# Substitutions in a minibinder against a gamma-glutamylcyclotransferase family protein

The surface covered by this binder consists of short strands and neighbouring loops, where several prolines and other nonpolar residues lie among charged side chains and accessible backbone. It belongs to a gamma-glutamylcyclotransferase family protein from Gammaproteobacteria. The 69-residue minibinder meets it with two helices and their connecting loop.

Target sequence: MSDRVFVYGTLRRGEVNHHLMSGAEYCGEHVTLPRYRMIHLGAYPGVVEGGNTAIVGEIYRVNGQQFTQLDRLEDYPRLYNRKLIPTPWGSAWIYTYRGVRNGRPVIPGGDWLGQQRPGPFSLY

Starting binder sequence: EITITVEKKKGLYRFRVDGHTVDVTEEYAKYLLEVIKEVLKDKYKISDSQITYYLIRQFKLIKKNQEEQ

Predicted starting complex, target first:
């Protein structure tokens, strides 16, 4: 089992839950293949498969205790599932949202921290 | 049309797209070639410009990570 996780929301540096990554080895920033969609769930984002968006996030190496804490935070496997994605550091887990998506705003840039900036589709 | 070039230099590989470059090790080059192969499979649903933008984002992130090492 891989011990790398790709975090794209509240676990990122500067975000409300980042303290849960304390002691984990930071590997670097990563952007996924453009095969997802990021949705705004209020206090946190969710990533779903099947869109055309690359997701921006961070890769950490976690131990078993931290991995268990992350599964608990994400209410895995009920609210979020997880799957392996390739990264320059090897395979990493991404949590994929399983909940209700009706009426939820899309974050078109795939970047939770960058959602206030103009997207790549600026008119000028 | 998307033009991606790779130049092998002693110990490093230079990738180029739309005037943007990144220099990487052989192991990273193997990873980046797989990314390029995979994203090109999406050309039936995303434009050449979107693929180019994605690759430029990849290059910028690689450079940022290299600076933080």
């Amino acid at each position: 089992m891989s011990d790398r996780v790709f975090v794209y929301g509240t676990l990122r540096r500067g975000e409300v839950n980042h303290h849960l990554m304390s002691g984990a080895e930071y590997c670097g920033e990563h952007v996924t293949l453009p095969r997802y969609r990021m949705i705004h769930l209020g206090a946190y984002p969710g990533v779903v498969e099947g869109g055309n968006t690359a997701i921006v996030g961070e890769i950490y190496r976690v131990n078993g205790q931290q991995f268990t804490q992350l599964d608990r935070l994400e209410d895995y496997p009920r609210l979020y599932n997880r799957k392996l994605i390739p990264t320059p550091w090897g395979s990493a887990w991404i949590y994929t949202y399983r909940g209700v998506r009706n009426g939820r705003p899309v974050i078109p840039g795939g970047d939770w921290l960058g959602q206030q900036r103009p997207g790549p589709f600026s008119l000028y | 049309e998307i033009t991606i070039t790779v130049e092998k230099k002693k110990g490093l590989y230079r990738f180029r797209v739309d005037g943007h470059t990144v220099d990487v090790t052989e192991e990273y080059a193997k990873y980046l070639l797989e990314v390029i192969k995979e994203v090109l499979k999406d050309k039936y649903k995303i434009s050449d410009s979107q693929i180019t933008y994605y690759l430029i984002r990849q290059f910028k992130l690689i450079k940022k990570n290299q600076e933080e090492q």

All structures and effects described here come from computational prediction rather than measurement. Each candidate carries substitutions in the binder and is compared with the parent sequence, the best design up to that point.

## 1. Tyr28Phe/Tyr54Phe/Leu61Lys

This candidate is expected to reduce affinity. Phe28 still rests on target Pro88, but Phe54 lacks the hydroxyl that bonded to the backbone of target Thr32. Lys61 gains a salt bridge to target Glu29 while losing leucine's contact with target His30. Either loss could matter.

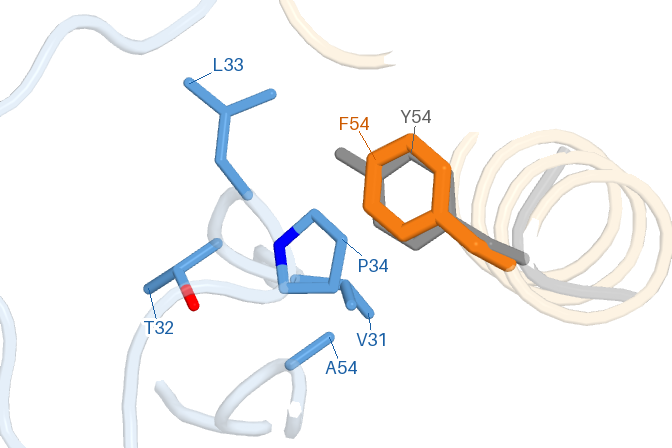
Tyr54Phe beside target Thr32, Leu33 and Pro34, with the old side chain gray, the new one orange and target residues blue. Dashes in these pictures mark polar contacts in a single prediction; the text follows the consensus of the predictions, so the two can differ.

## 2. Tyr53Phe/Arg57Val/Leu61Val

These substitutions in the second helix are predicted to be strongly deleterious. In the parent sequence, Tyr53 has no stable contact, Arg57 bonds to the backbone of target Gly109, and Leu61 lies across target Glu29, His30 and Val31. The candidate cannot be placed reliably on the target, so the cause remains unresolved.

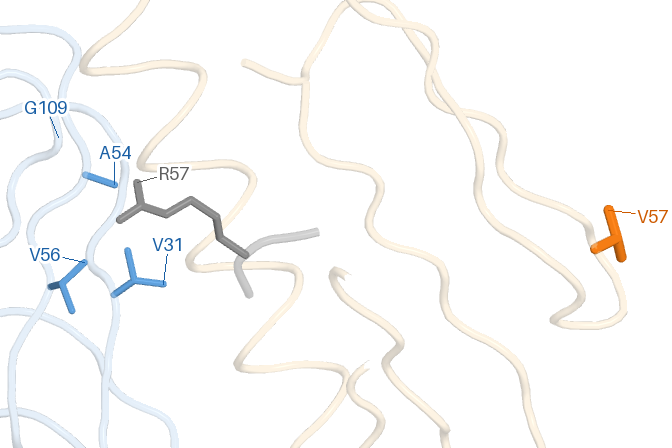
Arg57Val laid onto the parent's pose, near target Val31, Ala54, Val56 and Gly109.

## 3. Arg57Leu

Leucine here is expected to enhance affinity. The hydrogen bond to target Gly109 gives way to packing against target Val31. Leucine's size and shape probably suit this nonpolar spot better than a long, charged arginine. This candidate becomes the parent sequence.

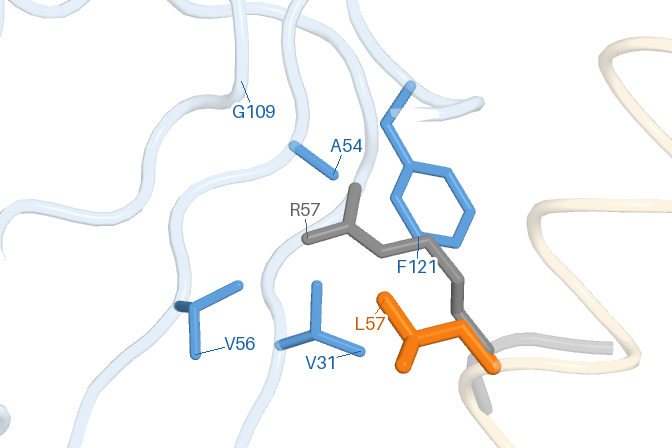
Arg57Leu with target Val31, Gly109 and Phe121.

## 4. Asp42Pro/Ile46Met/Glu68Phe

The combination is expected to reduce affinity sharply. Binder positions 42 and 68 lose their salt bridges to target Arg35 and Arg13, respectively, while Met46 shifts from target Asn52 to Phe121 and Leu123. Proline may also distort the first helix, consistent with binder Glu38 and Val39 each losing a contact.

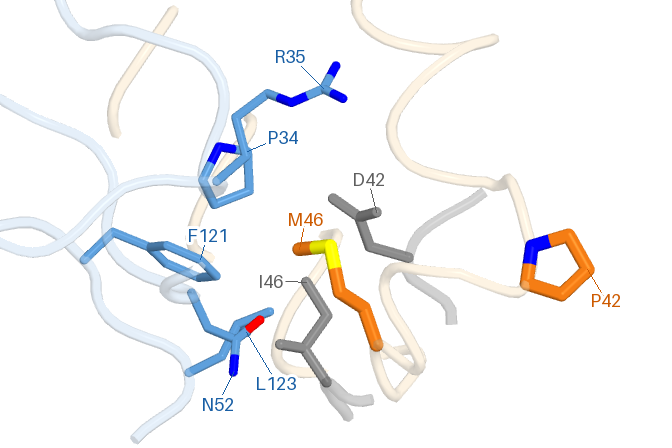
Ile46Met and Asp42Pro with target Arg35, Asn52, Phe121 and Leu123.

## 5. Tyr31Gly/Asp42Lys/Leu57Met

The predicted effect is deleterious. Tyr31 covers target Pro86, Thr87 and Pro88, a stretch that glycine only grazes. Lys42 cannot pair with target Arg35 as aspartate does, and Met57 leaves target Val31 for Pro120. Any of the three could contribute.

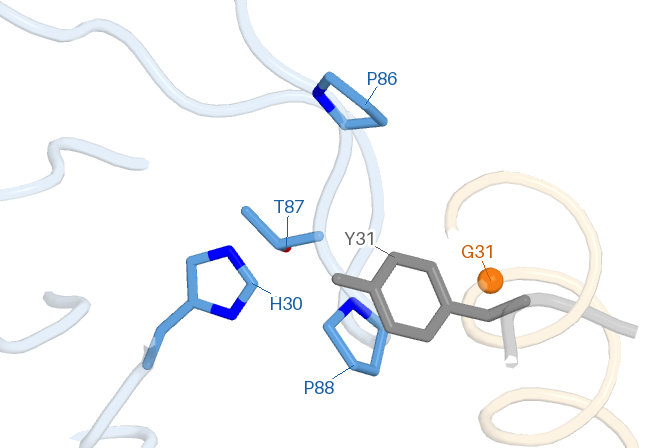
Tyr31Gly beside target His30, Pro86, Thr87 and Pro88.

## 6. Tyr28Val

This substitution is predicted to be neutral. Valine sits against target Pro88 as tyrosine does, suggesting that a small nonpolar side chain is enough at this end of the first helix. The parent sequence keeps Tyr28.

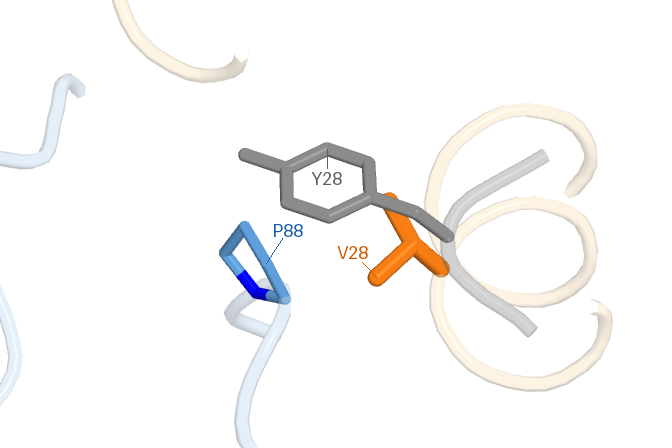
Tyr28Val next to target Pro88.

## 7. Val39Pro/Lys41Arg/Tyr54Leu

A large loss of affinity is expected. Pro39 gives up valine's contact with target Pro34 and may bend the helix, while Arg41 brings positive charge close to target Arg35. Leu54 retains only target Pro34 and Phe121 from tyrosine's broad footprint. The salt bridge from binder Asp42 also disappears.

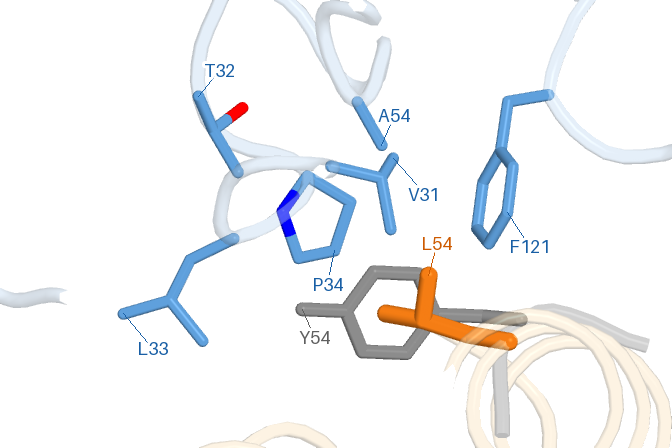
Tyr54Leu with target Thr32, Leu33, Pro34 and Phe121.

## 8. Asn65Asp

This single change is predicted to be strongly deleterious. Asn65 fits against target Gly28 and Glu29 and hydrogen-bonds to the latter's backbone, whereas Asp65 merely brushes target Cys27 and Trp89. Aspartate is similar in size, so the likely problem is chemical: it lacks the amide's hydrogen-bond donor and brings negative charge toward a glutamate.

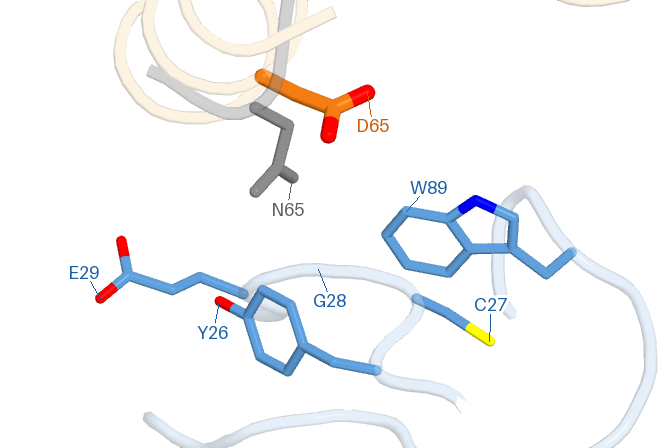
Asn65Asp near target Cys27, Gly28, Glu29 and Trp89.

## 9. Val39Ile/Asp42Glu/Glu68Lys

Together, these are expected to reduce affinity greatly. Ile39 adds contact with target Leu33, and Glu42 preserves the salt bridge to target Arg35. Lys68 pairs with target Glu29 but now faces a like charge in target Arg13. Binder Leu57 and Gln58 both stop packing against target Val31, which may matter, though the local changes do not readily explain so large an effect.

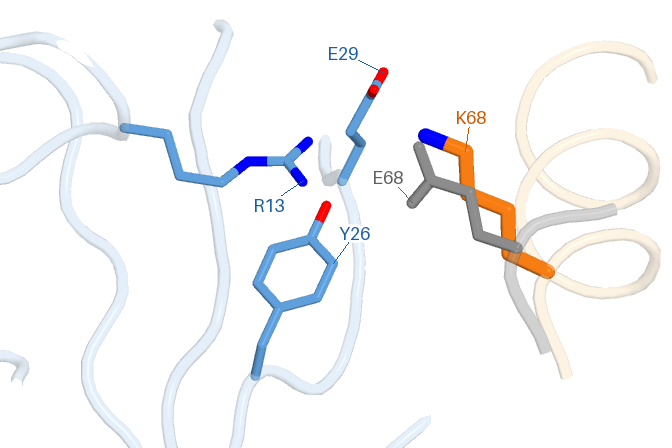
Glu68Lys with target Arg13, Tyr26 and Glu29.

## 10. Tyr54Leu

On its own, this substitution is predicted to be deleterious. Tyrosine contacts target Val31, Thr32, Leu33, Pro34, Ala54 and Phe121 and bonds to the Thr32 backbone; leucine reaches only Pro34. The pocket appears to favor a large ring with a polar tip, which also fits the result with phenylalanine in candidate 1.

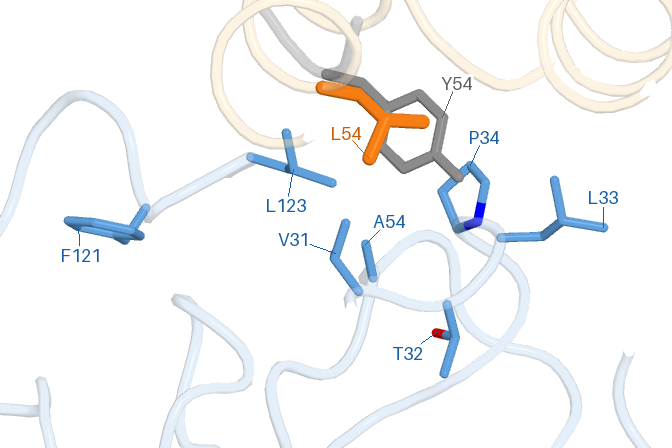
Tyr54Leu among target Val31, Thr32, Leu33, Pro34, Ala54 and Phe121.

## 11. Glu38Gln

Affinity is expected to stay about the same. Glutamine preserves the packing against target Leu33 and the backbone hydrogen bond with target Arg35, and replaces the salt bridge to that arginine with another hydrogen bond. Charge seems dispensable here, at least with binder Asp42 nearby. Glu38 is retained.

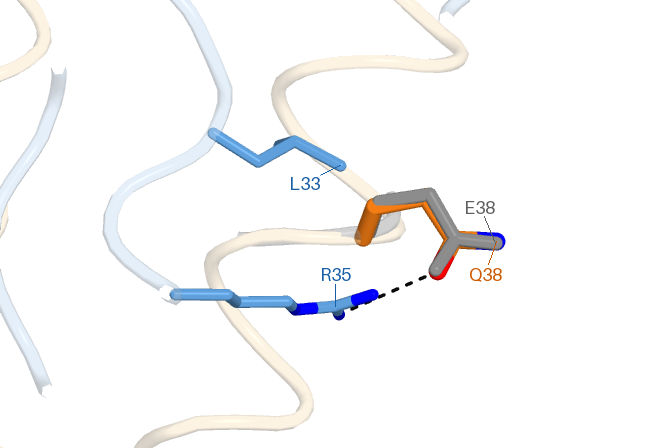
Glu38Gln beside target Leu33 and Arg35.

## 12. Tyr28Val/Ile46Phe/Gln50Glu

This trio is predicted to be beneficial. Val28 keeps the contact with target Pro88. In the connecting loop, Phe46 extends isoleucine's contact with target Asn52 to Pro34 and Leu123, while Glu50 settles against target Leu123, which glutamine only skims. Binder Tyr54 also gains a hydrogen bond to the backbone of target Leu33.

Since Tyr28Val alone is predicted to be neutral, the gain probably comes from better packing at position 46, position 50 or both. All three substitutions enter the parent sequence.

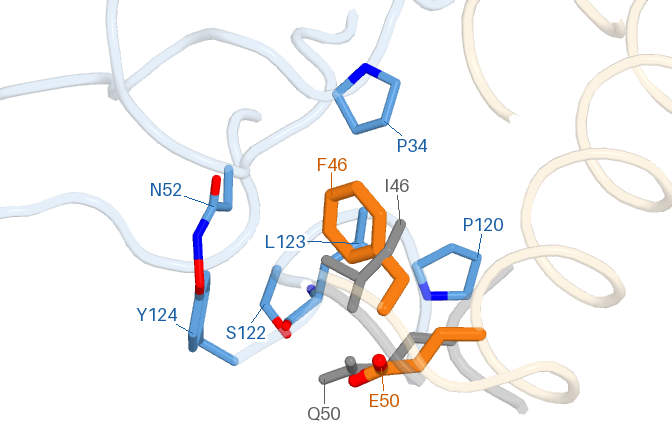
Ile46Phe and Gln50Glu with target Pro34, Asn52 and Leu123.

## 13. Lys45Arg/Phe46Val/Asn65Tyr

Reduced affinity is expected for this candidate. Arg45 keeps lysine's hydrogen bond to target Asn52 but approaches the positive target Arg35. Val46 trades all of phenylalanine's contacts for target Phe121. Tyr65 packs against target Cys27 and Trp89 and bonds to the latter, but loses the bond to the target's Glu29 backbone. Their separate costs are unknown.

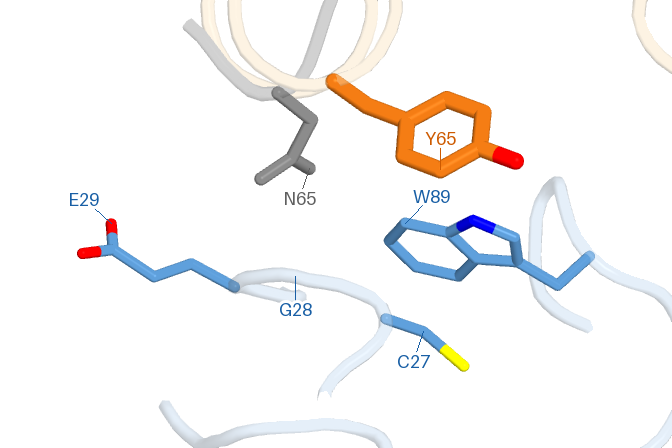
Asn65Tyr near target Cys27, Gly28, Glu29 and Trp89.

## 14. Glu27Gln

The prediction for this change is neutral. Both side chains make only glancing contact around target Pro88 and Trp89, so the charge probably matters little at this edge of the interface. The parent sequence is unchanged.

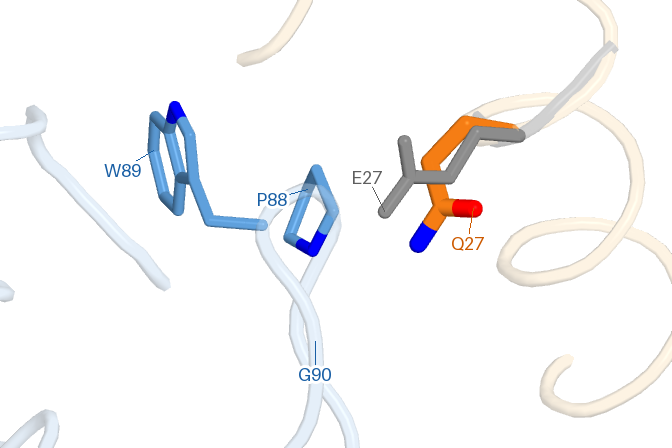
Glu27Gln beside target Pro88, Trp89 and Gly90.

## 15. Asn65Phe

Phenylalanine at this position is expected to reduce affinity. Its ring lies against target Cys27 and Trp89, but the contact with target Gly28 and the hydrogen bond to the target's Glu29 backbone are gone. Aspartate, tyrosine and phenylalanine all lose that bond, suggesting that a compact amide fits this strand particularly well.

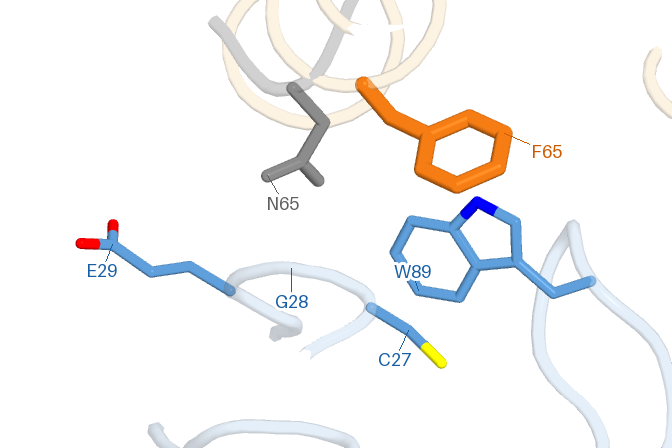
Asn65Phe with target Cys27, Gly28, Glu29 and Trp89.

## 16. Tyr31Arg/Asp42Asn/Phe46Asp

These changes are predicted to be severely deleterious. They remove the ring covering target His30 and Pro86 through Pro88, the charge paired with target Arg35, and the ring against target Pro34, Asn52 and Leu123. Charged residues may suit the two aromatic positions poorly, but no dependable binding arrangement emerges, so new contacts cannot be assessed.

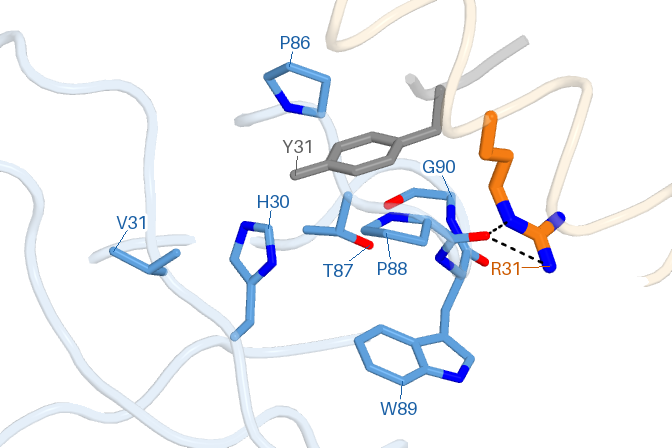
Tyr31Arg with target His30, Pro86, Thr87 and Pro88.

## What this target wants from a binder

The best design is candidate 12, which carries Tyr28Val/Ile46Phe/Gln50Glu/Arg57Leu relative to the start. Its interface is modelled with confidence, and its predicted affinity is much higher than that of the starting binder.

Final binder sequence: EITITVEKKKGLYRFRVDGHTVDVTEEVAKYLLEVIKEVLKDKYKFSDSEITYYLILQFKLIKKNQEEQ

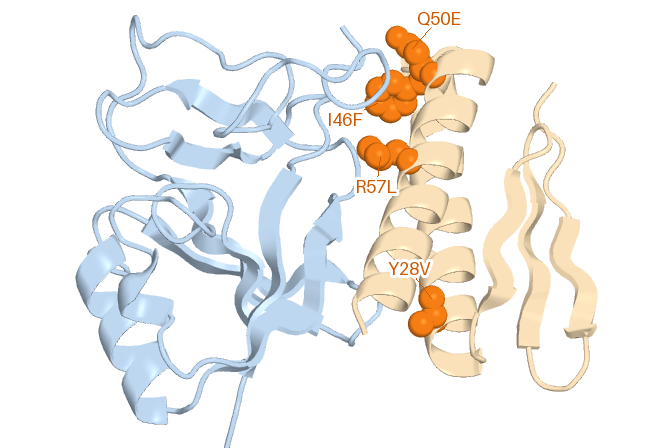
The final complex, with the target pale blue, the binder pale orange and side chains that differ from the start as orange spheres.

Single substitutions give the clearest guidance, and it centers on the binder's second helix. The predictions favor tyrosine at 54, filling the pocket by target Pro34 and bonding to nearby backbone; leucine at 57, against target Val31; and asparagine at 65, bonded to the backbone of target Glu29.

Evidence for the other positions comes mostly from combined changes. The predictions favor Tyr31 over the target's Pro86 to Pro88 stretch, Asp42 opposite target Arg35, Phe46 with Glu50 around target Leu123, and Leu61 along the target's Glu29 to Val31 strand. There is more freedom elsewhere in the binder: positions 27 and 38 accept glutamate or glutamine, and position 28 accepts tyrosine or valine.

The predictions argue against shrinking Tyr54 or replacing Asn65 with an acid or an aromatic ring. More tentatively, they disfavor prolines within the first helix, added positive charge near target Arg35, and small or charged residues at binder positions 31 and 46.